The binder covers a face of β-strands on its target, a 3-hydroxyacyl-CoA dehydrogenase from an Actinomycetes bacterium, possibly represented here by a single domain. This surface has a hydrophobic middle, a polar and charged rim, and helices alongside. No experiment backs the structures or binding outcomes described here; all are predictions.

Target sequence: MESKTMSPGEIAPTDASRELAFIAPAIIEVIEGARSVTQLGGLINEDVYQTLRRRAIEQATLRRERGLKPASYPKVTVTNIHQELQRPGLIDSIVLLRIKNRTRAMTVRLEHRIGRWLATAITVL

Starting nanobody (VHH): QVQLVESGGGLVQAGGSLRLSCAASGRTSSLFLMGWFRQAPGKERESVAAIRVSSGGTHYADSVKGRFTISRDNSKNTVYLQMNSLKPEDTAVYYCAAVDKYRRGLGENNVYWGQGTQVTVSS

This is the structural model for those sequences.
């Protein structure tokens, strides 16, 4: 089993690819109704939380108007992660995802706080 | 603050080629990514290709890899999309987008979009 632990003595984090690989698909799952936004509570700030909650409600309303069942699962695959380090502990990123037969882009701002990366701004393109 | 103008769309036969251009003007110094998106009738918008402003690193949707090439002329703030081996399923309005590294309020305010250019690939 390949598991990577943080090295002792790391001071300034510069790479959030692991976190982005988890957070970006989870955001899509929240919007599509397959995941509760509350499951991201330690990974997102209040602004992102409210954005996702609003988006999820809007999408659920559209599903009901079309007579569709709640999304059981969209298969979401990260196909590319593109990070720009603004300074240690601050990253602006682009994530490409495949959802069904469609490629989507997402931007995510991440801030490193208290030993973890927190998503503080998102845009789903 | 940033304006994007696409050009180069048109009608082409399957197997043909087109080159799209997107000129960026305005406050472009904080842009960190530029890219191409497309939307076909009755479909949702999808990502096609992107290029990092700082490094020139490129990213492609699986459906266009090997056929499309994104490039950038830094001196002109212009990105290009070379589209080869075009298929009827590439028919769409193609949009240029630019991503600004600064946040401008709540929500999804860091992306600028062009007006779009039509690409039609006949069988």
């Amino acid at each position: 089993m390949e598991s990577k632990t943080m090295s002792p003595g790391e001071i300034a984090p510069t790479d959030a690819s692991r976190e982005l690989a988890f957070i970006a698909p989870a955001i899509i799952e929240v919007i599509e109704g397959a995941r509760s936004v509350t499951q991201l509570g330690g990974l997102i700030n209040e602004d992102v939380y409210q954005t996702l909650r609003r988006r999820a409600i809007e999408q659920a309303t559209l599903r009901r108007e079309r007579g569709l069942k709640p999304a059981s699962y969209p298969k979401v695959t990260v196909t590319n992660i593109h990070q720009e380090l603004q300074r240690p502990g601050l990253i602006d990123s682009i994530v490409l995802l495949r959802i069904k037969n469609r490629t989507r882009a997402m931007t995510v701002r991440l801030e490193h706080r208290i030993g973890r990366w927190l998503a503080t701004a998102i845009t789903v393109l | 603050q940033v304006q994007l103008v696409e050009s180069g769309g048109g009608l082409v036969q399957a197997g043909g080629s087109l080159r799209l251009s997107c000129a960026a003007s305005g406050r472009t110094s904080s842009l960190f990514l530029m890219g191409w998106f497309r939307q076909a009738p009755g479909k949702e918008r999808e990502s096609v290709a992107a290029i990092r402003v700082s490094s020139g690193g490129t990213h492609y949707a699986d459906s266009v890899k090997g056929r499309f090439t994104i490039s950038r002329d830094n001196s002109k703030n212009t990105v290009y999309l070379q589209m080869n081996s075009l298929k009827p399923e590439d028919t769409a309005v193609y949009y240029c987008a630019a991503v600004d590294k600064y946040r401008r309020g709540l929500g999804e305010n860091n992306v600028y979009w062009g007006q779009g250019t039509q690409v039609t690939v006949s069988s």

Numbering runs sequentially along each chain rather than by an antibody scheme, and residues are the binder's unless assigned to the target. At the start, F32, L33 and V99 gathered around target I94, while F37, V111 and W113 met target L125. Framework residues E44 and D62 formed salt bridges with target R102 and R98, respectively.

## Variant 1: position 108

Changing E to A at position 108, in CDR3, left predicted affinity about the same. Alanine gave up a salt bridge with target R55, suggesting that the ion pair contributed little in this pose. The starting design was kept.

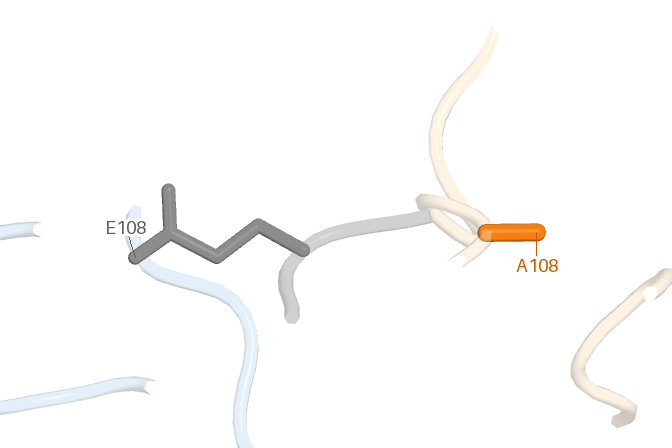
E to A at position 108, with the old binder overlaid on the new pose, the old side chain gray, the new one orange, and no target residue (otherwise blue) near enough to draw. Dashes in these pictures mark polar contacts in a single prediction; some don't hold up in repeat predictions, and the text doesn't count them.

## Variant 2: position 99

The calculation strongly disfavored V to Y at position 99, in CDR3. Valine had rested against target I94 and T107, whereas the variant could not be placed reliably. The aromatic ring was probably too large for that space.

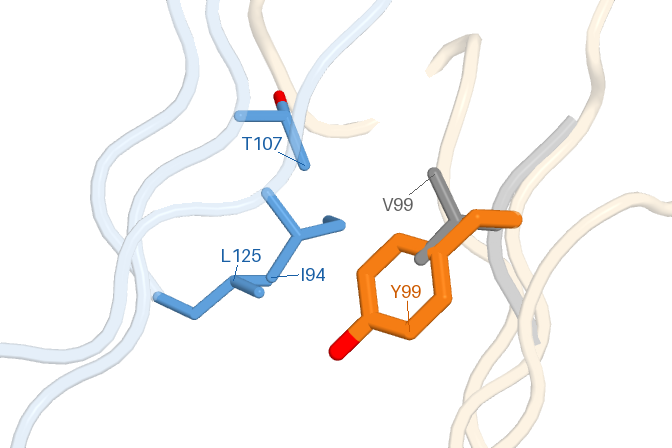
V to Y at position 99, overlaid on the earlier pose beside target I94, T107 and L125.

## Variant 3: position 108

With E to Q at position 108, predicted affinity was essentially unchanged, and glutamate stayed. The neutral amide lost the salt bridge to target R55, and H59 lost its hydrogen bond to target N80. Again, the charge seemed dispensable in this pose.

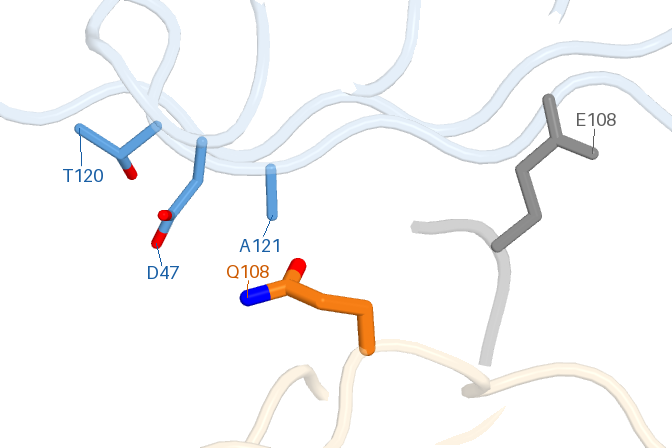
E to Q at position 108 near target D47, T120 and A121, with the old binder overlaid on the new pose.

## Variant 4: position 52

Predicted affinity was higher with R to K at position 52, in CDR2. Lysine still lay against target H82 but lacked arginine's hydrogen bond to it. The benefit may have arisen elsewhere: F32 reached target S93, while Y102 met target V108 and hydrogen-bonded to the backbone of target T107. This became the best design so far.

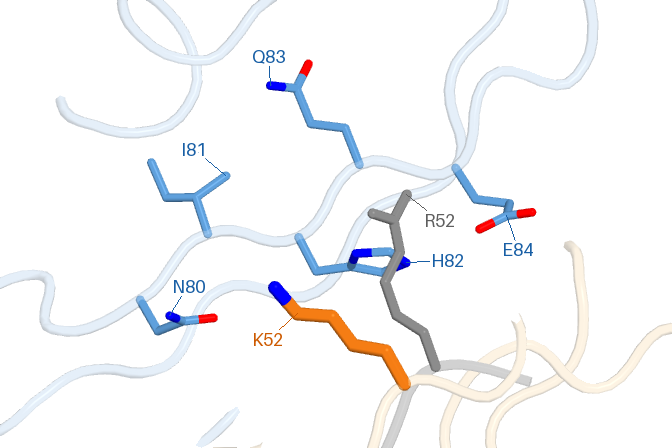
R to K at position 52, beside target N80, H82 and E84.

## Variant 5: position 33

The substitution of L to K at position 33, in CDR1, made predicted affinity much lower. Leucine had touched target I94, and no dependable pose emerged with lysine. Burying a charge against this hydrophobic patch was probably costly.

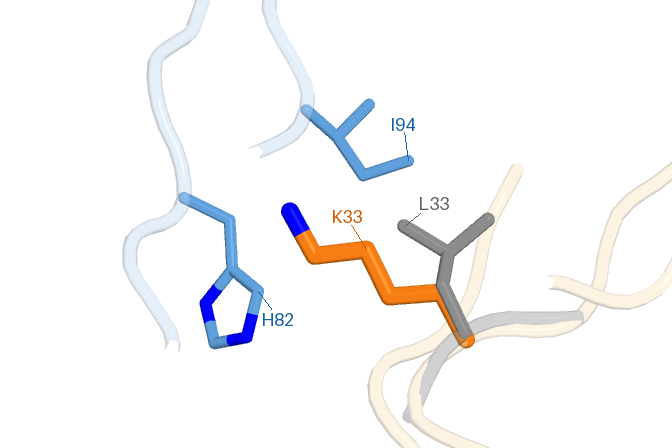
L to K at position 33, overlaid on the earlier pose beside target H82 and I94.

## Variant 6: position 107

In CDR3, G to D at position 107 was disfavored by the calculation. Glycine had grazed target I122 and T123, while aspartate found no lasting partner. F32, H59 and Y102 also lost their packing against target E84, N80 and V108, respectively, suggesting that the larger, charged residue disturbed the wider fit.

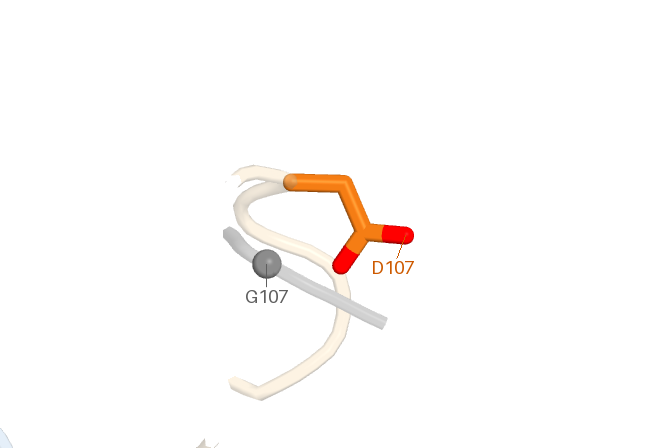
G to D at position 107, with the old binder overlaid on the new pose and no target residue near enough to draw.

## Variant 7: position 101

The calculation favored K to Y at position 101, in CDR3, making this the best design so far. Like lysine, tyrosine only brushed target Q86 and D92, now with R109 too, so its own contacts explain little.

The pose shifted, however. K52 gained a salt bridge with target E84, S47 met target R104, and F32 left target E84, D92 and S93 for T107. In this pose, G107 and N109 made backbone hydrogen bonds with target I122, and E108 paired with target R54 and R55.

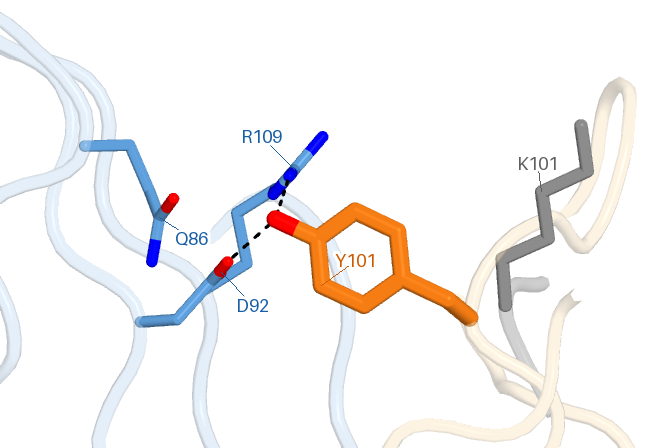
K to Y at position 101 near target Q86, D92 and R109, with the old binder overlaid on the new pose.

## Variant 8: positions 32, 107, 109 and 111

This variant combined F to I at position 32, G to D at position 107, N to Y at position 109 and V to A at position 111. Predicted affinity was far lower. The original residues had together engaged target T107, I122, T123 and L125, and their replacements yielded no trustworthy pose. Aspartate had already been disfavored alone, but its share here is unknown.

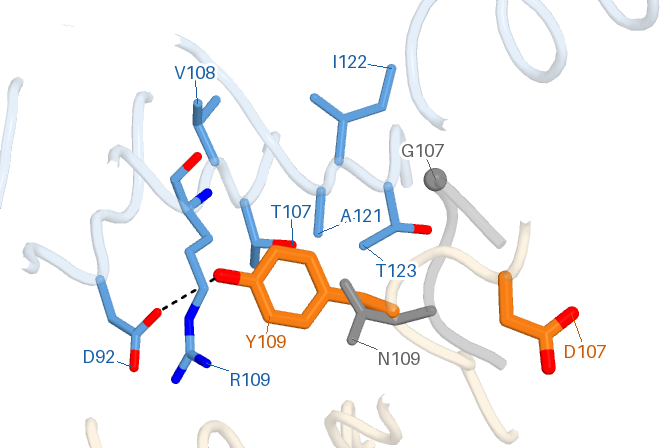
N to Y at position 109 and G to D at position 107, with target T107, I122 and T123.

## Variant 9: positions 50, 52, 107 and 108

Together, A to S at position 50, K to R at position 52, G to D at position 107 and E to D at position 108 were heavily disfavored by the calculation. Position 50, in CDR2, traded a faint contact with target I94 for one with H82. The pose moved, salt bridges to target E84, R54 and R55 vanished, and so did hydrogen bonds to target I122 and T123. No single substitution can be blamed.

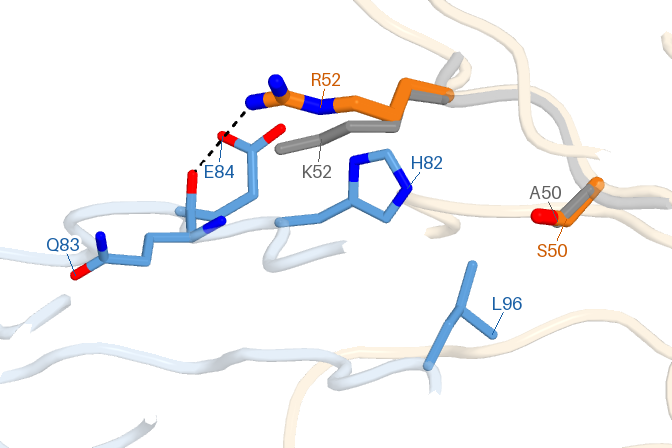
K to R at position 52 and A to S at position 50 near target H82, Q83, E84 and L96, with the old binder overlaid on the new pose.

## Variant 10: position 108

Changing E to I at position 108 gave much lower predicted affinity. Glutamate had lain against target T51 and paired with target R54 and R55. Isoleucine merely grazed that threonine, and N109 lost its backbone bond to target I122. The glutamate had apparently become important in the shifted pose, although isoleucine's branched shape may also have hurt. Tolerance in one design need not carry over to another.

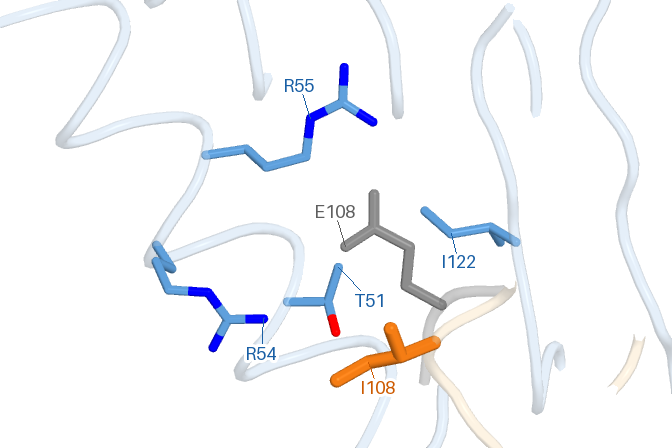
E to I at position 108, with target T51, R54, R55 and I122.

## Variant 11: position 107

Predicted affinity was lower after G to V at position 107. Valine packed against target T51 and A121, but positions 107 and 109 lost their backbone bonds to target I122, and E108 left target T51. The added packing apparently could not repay the disrupted backbone pairing.

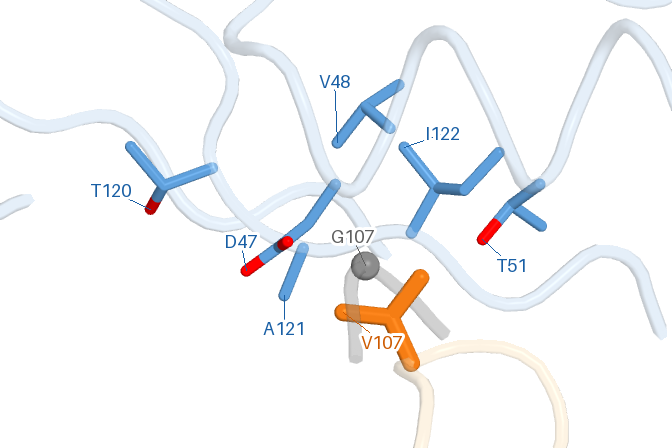
G to V at position 107, with target T51, A121 and I122.

## Variant 12: positions 33, 52, 101 and 109

The substitutions were L to A at position 33, K to R at position 52, Y to K at position 101 and N to G at position 109. The calculation strongly disfavored the set. The pose shifted, contact with target I94 thinned, and the salt bridge to target E84 disappeared, as did position 109's hydrogen bonds. New contacts, including those of K101 with target Q86 and R109, evidently did not compensate. The individual effects cannot be separated.

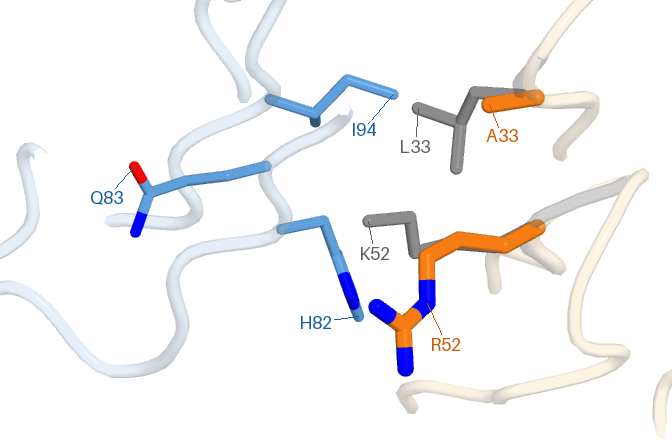
K to R at position 52 and L to A at position 33 near target H82, Q83 and I94, with the old binder overlaid on the new pose.

## Variant 13: position 109

With N to T at position 109, in CDR3, predicted affinity was lower. Asparagine's hydrogen bonds to target I122 and T123 gave way to glancing contacts, although K52 gained a hydrogen bond to target H82. Threonine, shorter and branched near the backbone, may have suited this geometry poorly.

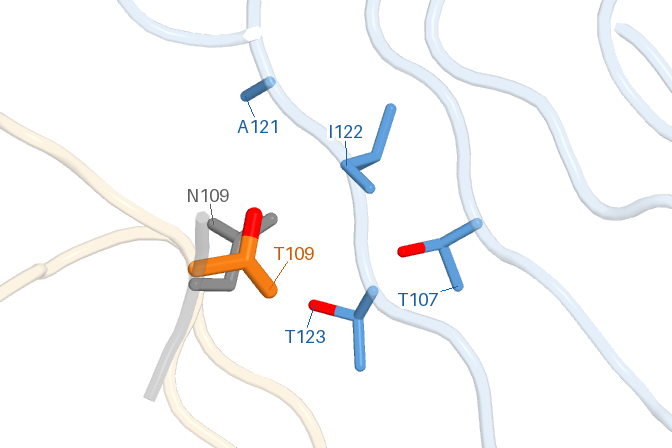
N to T at position 109, with target T107, A121, I122 and T123.

## Variant 14: position 52

The substitution of K to S at position 52 gave higher predicted affinity and was carried forward. A hydrogen bond replaced the salt bridge to target E84, and S55 gained one to the same glutamate. A small hydroxyl side chain may have let the loop settle around the carboxylate.

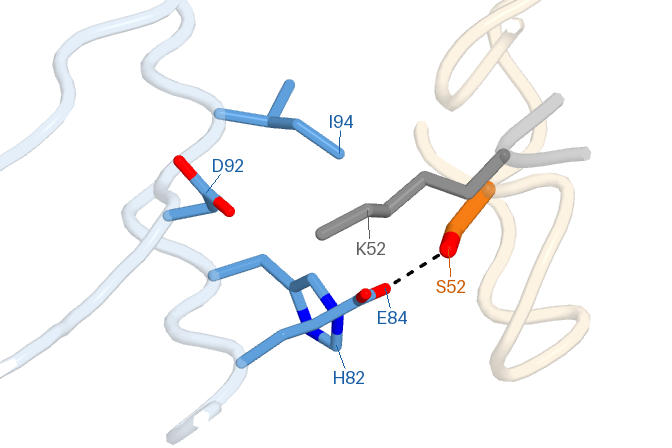
K to S at position 52, with target H82, E84, D92 and I94.

## Variant 15: position 57

The calculation was indifferent to G to A at position 57, in CDR2. Glycine had no persistent contact, and the added methyl reached target H82 without evident benefit. Glycine was retained.

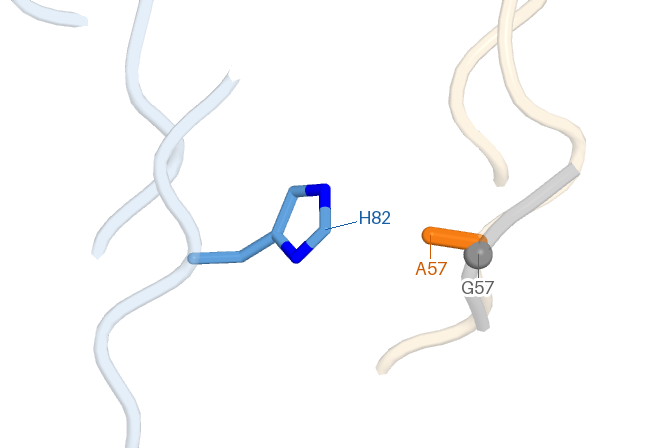
G to A at position 57, beside target H82.

## Variant 16: positions 53, 102, 106 and 110

This variant combined V to W at position 53, Y to F at position 102, L to Q at position 106 and N to T at position 110. Predicted affinity was higher, making it the best design so far.

In CDR3, Y102 had by now no stable contact, whereas F102 nestled against target D92, V108, R109 and A121. Neighboring Y101 gained hydrogen bonds to target D92 and R109. Positions 53 and 110 stayed off the target, and 106 remained peripheral. Removing the hydroxyl plausibly helped the ring pack, but no variant isolated that change.

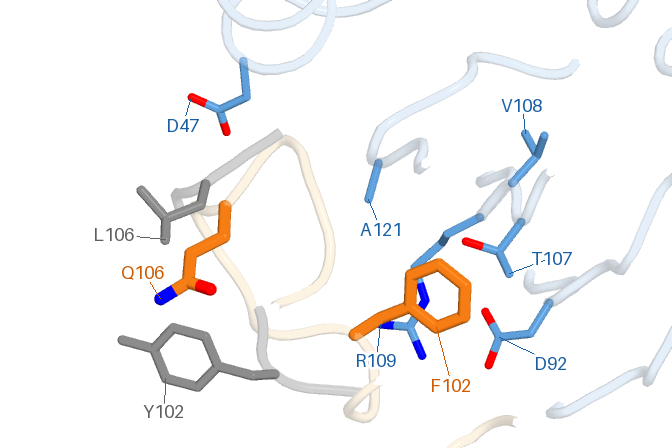
Y to F at position 102 and L to Q at position 106, with target D47, D92, V108, R109 and A121.

## Variant 17: position 52

After S to R at position 52, predicted affinity held about level, so serine stayed. Arginine formed a salt bridge with target E84 and packed and hydrogen-bonded with target H82. Meanwhile, S55 lost its bond to target E84 and F32 left target I94, so gains and losses may have cancelled.

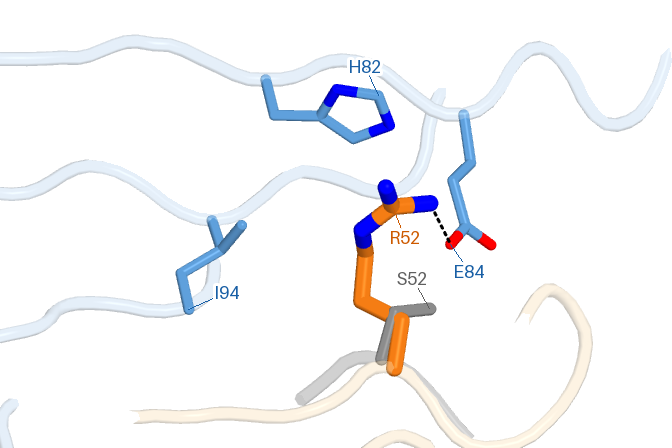
S to R at position 52, with target H82, E84 and I94.

## Variant 18: position 107

Changing G to A at position 107 made little difference to predicted affinity and was not adopted. Alanine touched target D47 and V48 while preserving the backbone bond to target I122. A methyl apparently fitted where valine and aspartate had not.

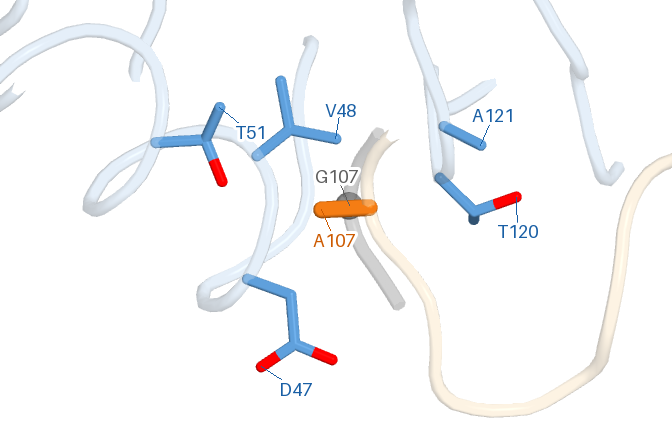
G to A at position 107, with target D47, V48, T51, T120 and A121.

## The best design overall

Variant 16 was the best overall, with predicted affinity far higher than at the start. It carried S52, W53, Y101, F102, Q106 and T110, and its interface was modelled with confidence.

Final sequence: QVQLVESGGGLVQAGGSLRLSCAASGRTSSLFLMGWFRQAPGKERESVAAISWSSGGTHYADSVKGRFTISRDNSKNTVYLQMNSLKPEDTAVYYCAAVDYFRRGQGENTVYWGQGTQVTVSS

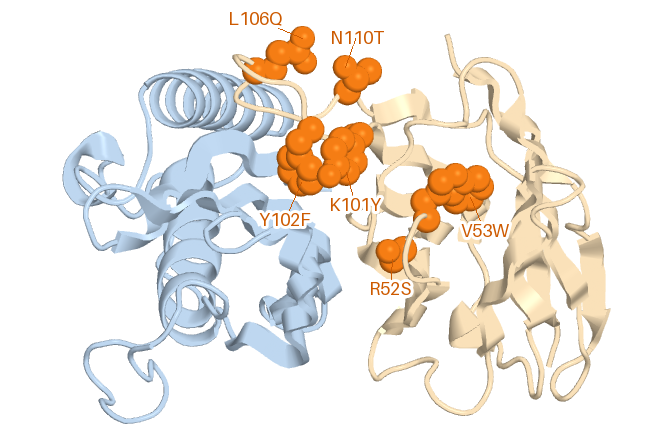
The whole final complex, with the target pale blue, the binder pale orange and side chains that differ from the start as orange spheres.

## What this target wants from a binder

The predictions favor hydrophobic side chains over the middle of the site: F32 and L33 on target I94, and F37, V99 and V111 on target L125. Framework E44 and D62 supplied salt bridges to target R66 and R98 in the final model, though neither was varied.

Around the rim, they favor polar partners for target E84. Serine at 52 served alongside S54 and S55, with arginine about equal in the final setting. Near target D92 and R109, the favored design placed a hydrogen-bonding tyrosine at 101 beside a packing phenylalanine at 102, the latter tested only in combination. Along target I122 and T123, the calculation prefers glycine or alanine at 107 and asparagine at 109, with glutamate at 108 facing target R54 and R55.

The predictions argue against lysine at 33, a bulky ring at 99, larger side chains at 107, and branched replacements at 108 or 109 that loosen CDR3 from the target strand.